Designing a minibinder against a flavodoxin-like domain-containing protein

Target, a flavodoxin-like domain-containing protein: MAKLIIYFSLSGNTKRVAQKIQALTGADIVNLEPKTPYPEGYSNYVPVAQNEFEQQIHPEIKATLPDLNKYDTIYLGYPTWNGRVPMIFYSLFDKYDFSNKTIVPFTTTAGSSVNESMPYVQELAATSKVTDGFRYNNNDTQLKEFIEQLD

Starting binder: DFIKNFSDKTKKLIKDAIKILKKEGLGGLSDEELRKIIFEVLDEIFEESDSPPDEAVFVSWLKKKLK

Predicted structure:
């Protein structure tokens, strides 16, 4: 029974959490990247991310996933943008079928709870089993406990 | 003006931050100088988080920058 981590990260914070989960689980890991990179810096990326949300733009993605039939559990890692999952995850779900997978959401935020984004993850992954989500807050013990209680 | 491209929520965050900086003793600086400090803090938060901060986190970082 194989596990896969799919994460998007702009500044690297979500990437570091994904790498911690990989170390704990042995999961395969994929960096979800847009074909056109987001500009770096708050004043540059925030308007772009806001426009994607307001216009419901599904940005083109460059990553190619491994064969999803090998995985029953998908860790889905994202920063919370506009109170939700970033629009690039809609592009991911347009391109690949996650039906009947167990989706384990994990998010990084600058202060908000994972509960802010969870309704939108559940809506996006409506044909999947979505577990409780986890917000990483620099507490590796809580992360380890979260992962252990999933099985 | 790049501020025009931000949402009303972000504009309010910046306006509230200017008020905080003035109350913390930087009232002698121009609004332009205060905005520079604000965006330096926002960029520092960006380096540690893939997400825009909420107001409480942002205020905490502002106060740290003021020593």
């Amino acid at each position: 029974m194989a596990k896969l981590i799919i994460y998007f990260s702009l500044s690297g914070n979500t990437k570091r959490v994904a790498q911690k989960i990989q170390a704990l689980t042995g999961a395969d890991i994929v960096n979800l990247e847009p074909k056109t990179p987001y500009p770096e810096g708050y004043s540059n990326y925030v308007p772009v991310a806001q426009n994607e949300f307001e216009q419901q733009i599904h940005p083109e993605i460059k990553a190619t996933l491994p064969d999803l039939n090998k995985y029953d559990t998908i860790y889905l890692g994202y920063p919370t943008w506009n109170g939700r999952v970033p629009m690039i995850f809609y592009s991911l779900f347009d391109k690949y079928d996650f039906s009947n997978k167990t989706i384990v959401p994990f998010t990084t935020t600058a202060g908000s709870s994972v509960n802010e984004s969870m309704p939108y993850v559940q809506e996006l992954a409506a044909t999947s089993k979505v577990t409780d989500g986890f917000r990483y807050n620099n507490n590796d013990t809580q992360l380890k406990e979260f992962i252990e209680q999933l099985d | 003006d790049f501020i025009k491209n931000f949402s009303d929520k972000t504009k309010k965050l910046i306006k509230d931050a200017i008020k905080i900086l003035k109350k913390e003793g930087l009232g002698g600086l121009s609004d332009e100088e205060l905005r520079k400090i604000i965006f330096e803090v926002l960029d520092e938060i960006f380096e540690e988080s893939d997400s825009p901060p909420d107001e409480a986190v942002f205020v905490s970082w502002l106060k740290k920058k003021l020593k």

All structures and binding changes here are a model's predictions, not measurements.

Candidate 1. The Glu48Phe + Ser49Asp variant's predicted grip is far looser than that of the starting binder, which remains the working design. Both original residues, at the end of helix 2, make backbone hydrogen bonds, to target Asn13 and Ser11 respectively. The variant has no reliable placement, and neither swap can be blamed alone.

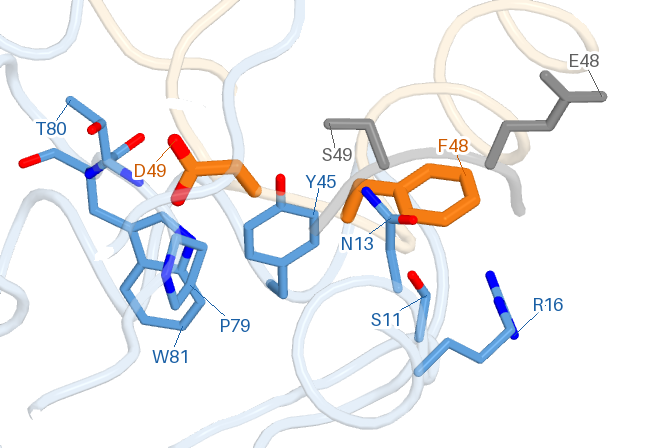
Glu48Phe + Ser49Asp on the earlier pose near target Ser11 and Asn13, with old side chains gray, new ones orange and target residues blue. Here and below, any dashes link polar atoms that lie close in one sampled model; the text follows the consensus of the predictions, so the two can differ.

Candidate 2. When introduced into this binder, Glu47Ala is predicted to impair binding severely. The glutamate only grazes target Ser11 and Arg16, yet without it the model cannot settle on a pose. Such slight contacts do not explain the loss.

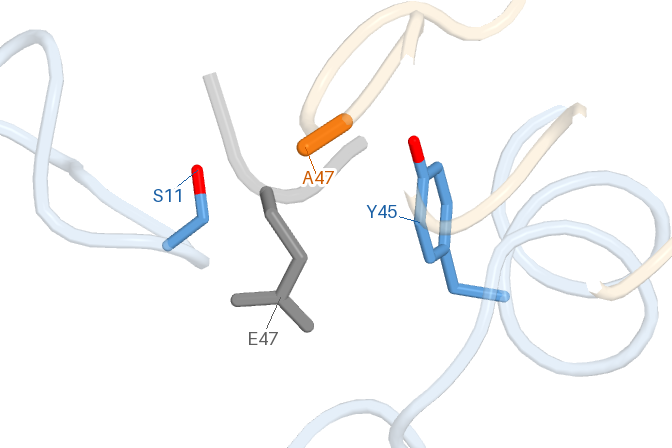
Glu47Ala beside target Ser11 and Tyr45.

Candidate 3. Carrying Phe6Ser, the binder forms a modelled interaction that roughly matches the working design's. The loop phenylalanine rests against target Tyr42, Ser43, Val46 and Pro47, whereas serine makes no lasting contact. Binder Phe2 picks up target Tyr42 and Pro47, which may compensate. The swap is not kept.

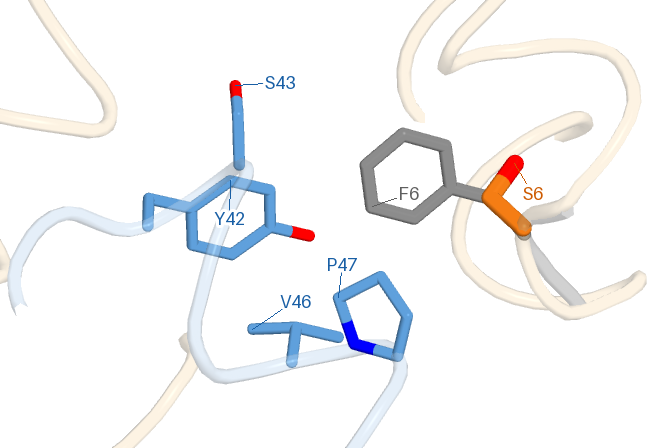
Phe6Ser beside target Tyr42, Ser43, Val46 and Pro47.

Candidate 4. The change is Phe2Asn + Phe39Leu + Ser49Gly + Ser51Trp, and the computed hold is looser. Binder Ser51 hydrogen-bonds to the backbone of target Thr80 and Thr108; tryptophan instead lies against a patch including target Tyr42, Tyr45 and Trp81, in a shifted pose that may reflect its bulk. Binder Asn2 adds a hydrogen bond to target Asn44, but the new leucine and glycine scarcely reach the target. The working design stands.

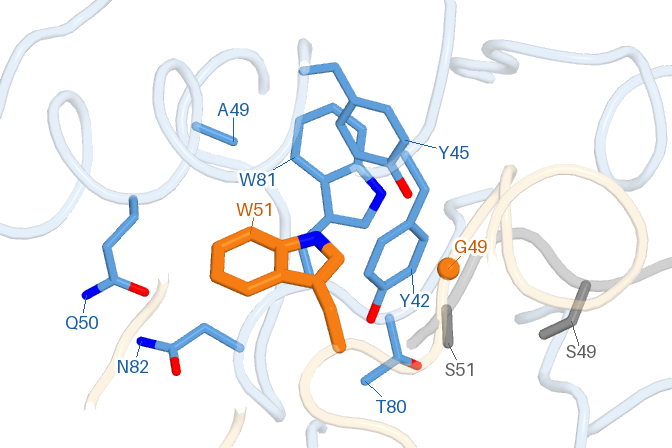
Ser49Gly + Ser51Trp near target Tyr45 and Trp81, with the old binder laid onto the new pose.

Candidate 5. With Ser7Glu + Leu13Met + Leu42Lys + Asp50Asn, predicted affinity worsens sharply, and no dependable pose emerges. Binder Asp50 normally hydrogen-bonds to side chains and backbone along target Ser9 to Thr14. Hydroxyls and backbone amides suit a carboxylate, so neutral asparagine is a plausible culprit, though not an isolated one.

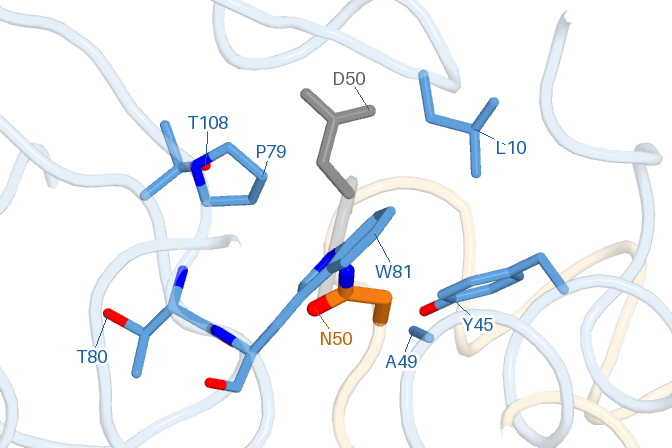
Asp50Asn on the earlier pose, near target Leu10, Pro79 and Trp81.

Candidate 6. Given Pro53Val, the model expects greatly diminished binding. This loop proline only brushes target Tyr42 and Ala110, but the valine variant cannot be placed with confidence. Proline restricts the backbone, so it may hold the neighboring contact residues in position.

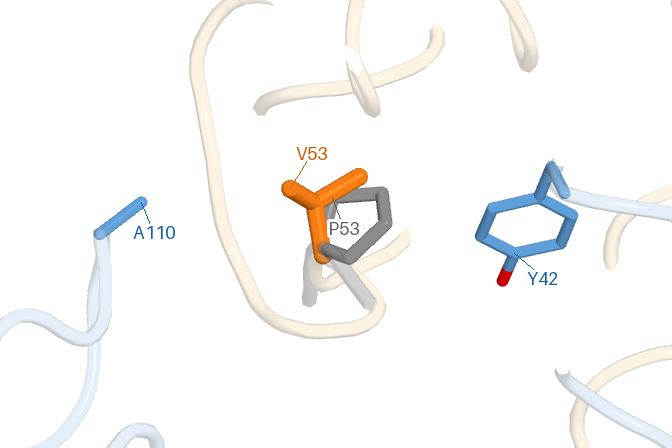
Pro53Val beside target Tyr42 and Ala110.

Candidate 7. The Ser49Thr + Asp54Lys variant's predicted grip is far tighter. Binder position 49 moves its backbone hydrogen bond from target Ser11 to Thr108 and now sits against target Thr109 and Ala110. Where aspartate hardly made contact, Lys54 forms a salt bridge with target Glu116, bonds backbone to backbone with Ala110 and lies along Gly111 and Ser112. Complementary charge and added packing could both contribute. This becomes the working design.

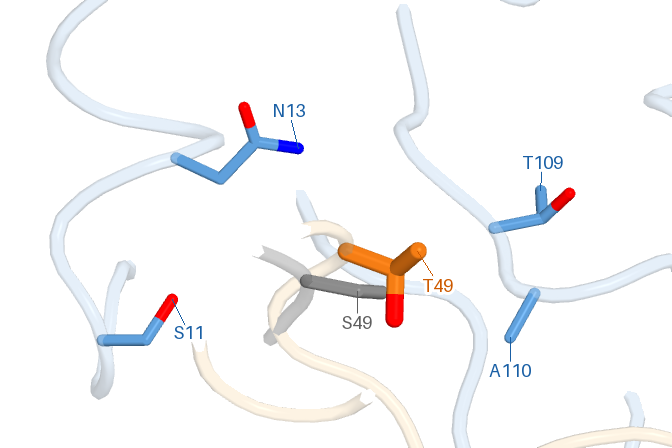
Ser49Thr among target Ser11, Asn13, Thr109 and Ala110.

Candidate 8. Introducing Ser51Ala improves predicted binding. Alanine keeps the contact with target Thr109 but gives up the hydrogen bond to the Thr80 backbone, while binder Pro52 leaves target Tyr45. Perhaps the serine's bond does not repay the cost of stripping water from its hydroxyl. The swap is carried forward.

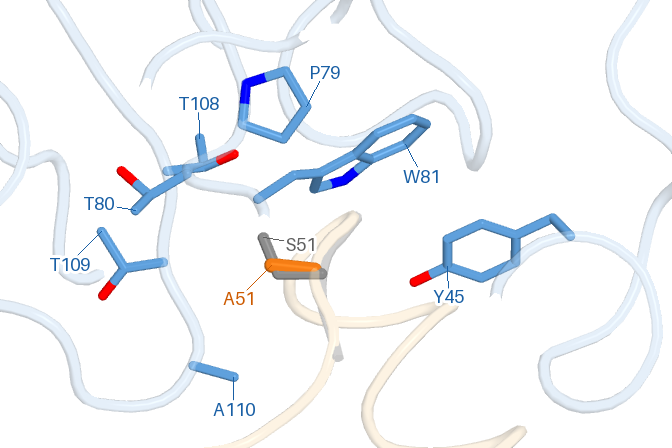
Ser51Ala beside target Thr80, Thr108 and Thr109.

Candidate 9. Carrying Leu42Met + Thr49Leu + Pro53Ile + Val57Met, the binder forms a far weaker modelled interaction. The original residues meet target Tyr42 and Thr108 to Ala110; their replacements have no trustworthy pose. Losing the proline may suffice, as in candidate 6.

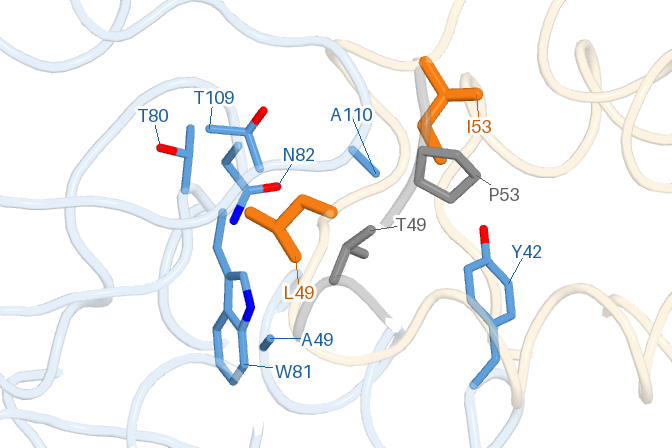
Thr49Leu + Pro53Ile on the earlier pose, near target Tyr42, Thr109 and Ala110.

Candidate 10. The change is Asn5Arg + Thr10Ile + Thr49Val + Asp50Phe, and the computed hold is far looser. No convincing complex forms. A phenyl ring cannot reproduce the aspartate's hydrogen bonds to target Ser9, Ser11 and Thr14, although the other swaps may also hurt.

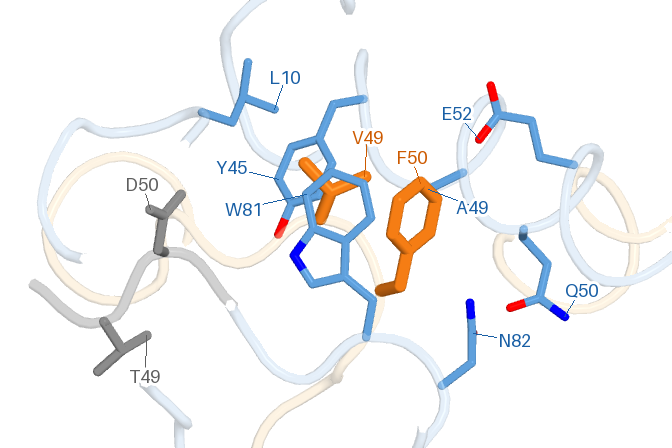
Thr49Val + Asp50Phe on the earlier pose, near target Leu10, Tyr45 and Trp81.

Candidate 11. With Thr10Asp + Leu13Met, predicted affinity is roughly maintained. In helix 1, position 10 goes from resting on target Tyr42 to skimming it, and position 13 stays marginal. That threonine contact appears dispensable, but the working design is unchanged.

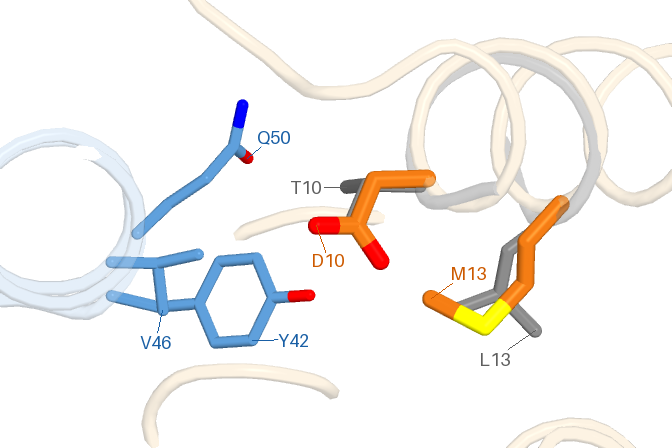
Thr10Asp + Leu13Met near target Tyr42, Val46 and Gln50.

Candidate 12. Given Asn5Trp + Glu47Ser + Asp50Thr + Pro53Trp, the model expects much diminished binding and finds no secure pose. Binder Glu47 and Asp50 both hydrogen-bond to target Ser11 in the working design, the former through its backbone. Since Glu47 and Pro53 are each sensitive to a single swap, several causes are plausible.

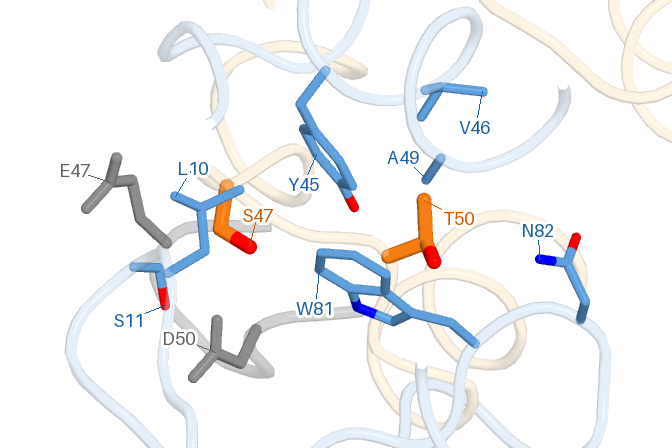
Glu47Ser + Asp50Thr on the earlier pose, near target Leu10, Ser11 and Trp81.

Candidate 13. The Ala56Tyr variant's predicted grip is far looser. Neither residue at this helix 3 position makes lasting target contact, yet binder Phe6 and Thr10 lose their packing against target Tyr42. The larger ring may act indirectly, by disturbing the binder's own fold.

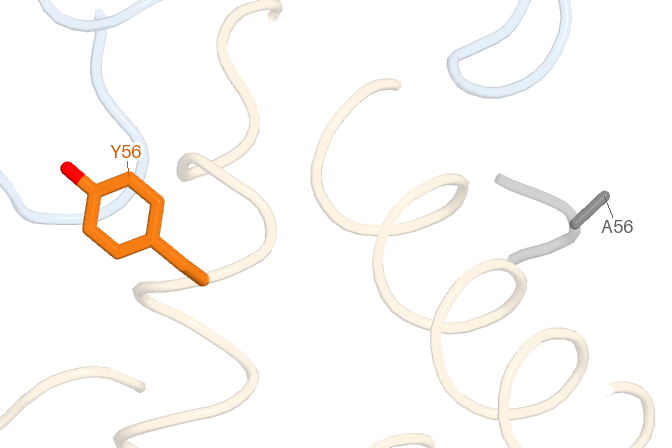
Ala56Tyr, with the old binder laid onto the new pose and no target residue near enough to draw.

Candidate 14. Introducing Phe39Ile + Phe46Val + Lys54Tyr + Val57Met badly impairs predicted binding and leaves the pose uncertain. The swaps remove one ring from target Tyr42 and Ser43, another from target Leu10, Ser11 and Tyr45, and the charge that pairs with target Glu116. Their individual costs cannot be separated.

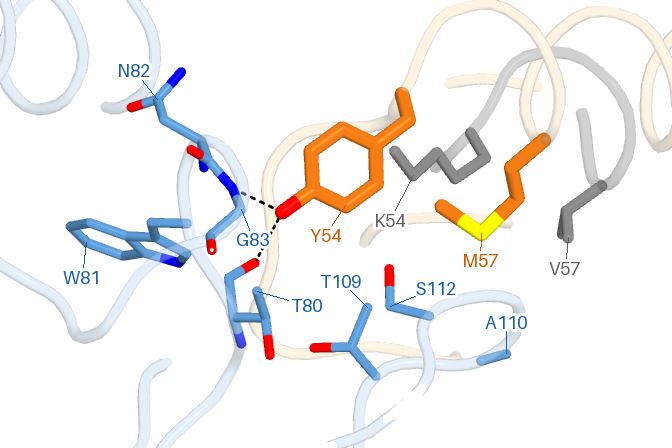
Lys54Tyr + Val57Met near target Thr109, Ala110 and Ser112.

Candidate 15. Carrying Ser7Leu + Thr49Ser + Asp50Asn + Pro52Trp, the binder forms a far weaker modelled interaction, with no reliable placement. It again lacks the carboxylate facing target Ser9, Ser11 and Thr14, and also loses a proline that leans on target Trp81. Either loss could matter.

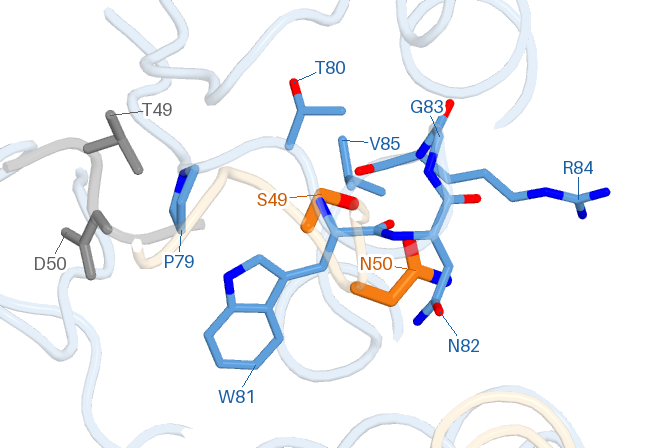
Thr49Ser + Asp50Asn on the earlier pose, near target Pro79, Thr80 and Trp81.

Candidate 16. The change is Leu13Tyr + Leu42Tyr + Glu47Asp + Pro53Ser, and the computed hold is far looser. The new contacts are unresolved. Larger rings replacing the leucines might crowd target Tyr42, but altering the binder's sensitive Glu47 and Pro53 could be enough.

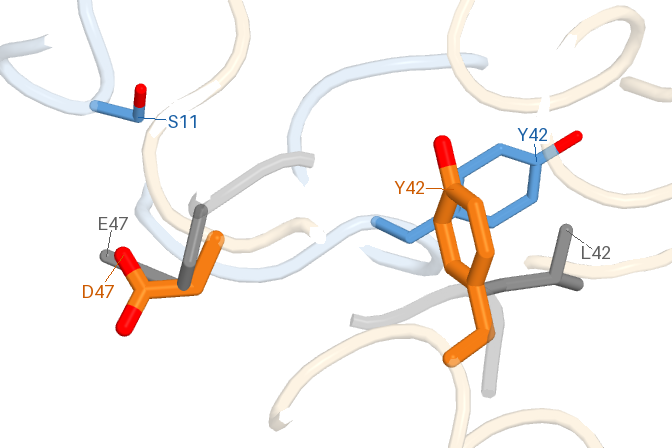
Leu42Tyr + Glu47Asp on the earlier pose, near target Ser11 and Tyr42.

Candidate 17. With Asn5Gly + Leu13Met + Leu42Ala + Phe58Leu, predicted affinity improves. The smaller alanine still meets target Tyr42, glycine eases away from target Pro47, and binder positions 13 and 58 still make little or no contact. Elsewhere, binder Ser7 and Thr10 gain hydrogen bonds to target Gln50, and binder Asp43 settles against target Tyr42 as Thr10 leaves it. Binder Glu47 loses its backbone bond to target Ser11. The benefit may come from this rearrangement, and all four swaps enter the working design.

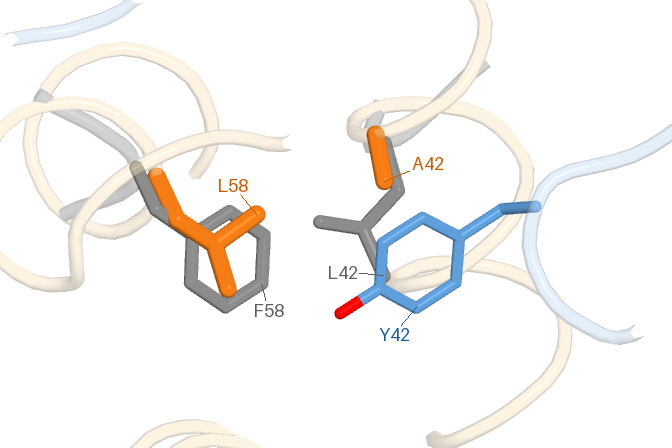
Leu42Ala + Phe58Leu, shown with target Tyr42.

Candidate 18. Given Glu47Gln + Ala51Glu, the model expects greatly diminished binding. Position 47 stays peripheral, while Glu51 adds contact with target Thr80 and a hydrogen bond to the Ala110 backbone. Binder Lys54 gains a bond to target Ser112 but loses its backbone bond to Ala110 and its packing against Gly111. The longer residue at 51 may displace it, though the lost charge at 47 could also count.

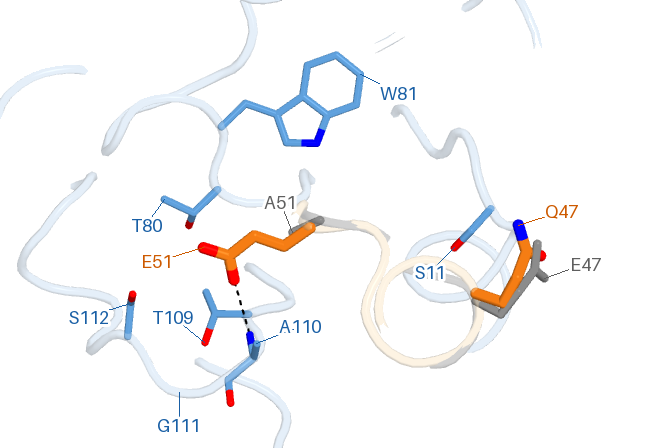
Glu47Gln + Ala51Glu near target Ser11, Thr80 and Ala110.

The best design is candidate 17, predicted to bind far better than the start and with a confidently modelled interface. It carries Asn5Gly + Leu13Met + Leu42Ala + Ser49Thr + Ser51Ala + Asp54Lys + Phe58Leu.

Final binder: DFIKGFSDKTKKMIKDAIKILKKEGLGGLSDEELRKIIFEVADEIFEETDAPPKEAVLVSWLKKKLK

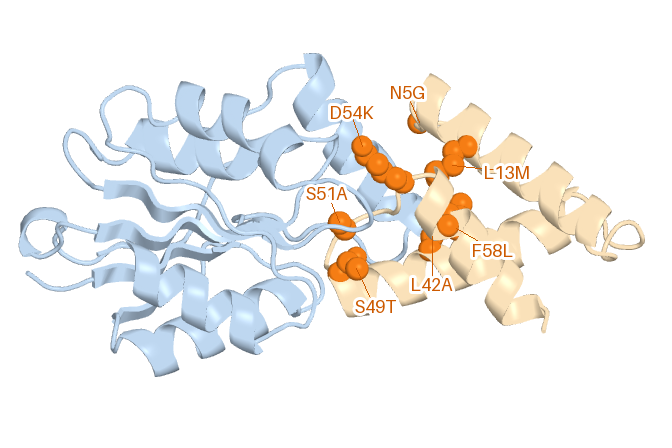
The final complex, with the target pale blue, the binder pale orange and side chains that differ from the start as orange spheres.

The predictions favor an aspartate at binder position 50, facing the hydrogen-bond donors of target Ser9 to Thr14. Every candidate replacing it fares far worse, though none replaces it alone. Around it, they favor a small alanine at 51 and the pairing of threonine at 49 with lysine at 54, which engages target Thr108 to Ser112 and Glu116. The binder's aromatic Phe6, Phe39 and Phe46 cover the patch around target Tyr42 and Tyr45, although Phe6 appears replaceable. Alanine suffices at binder position 42, and polar residues at 7 and 10 reach target Gln50.

The predictions also favor keeping binder Glu47, Pro53 and Ala56, despite their scant contact with the target. They argue against a bulky ring at 56 and, less certainly, against large or charged side chains at 51.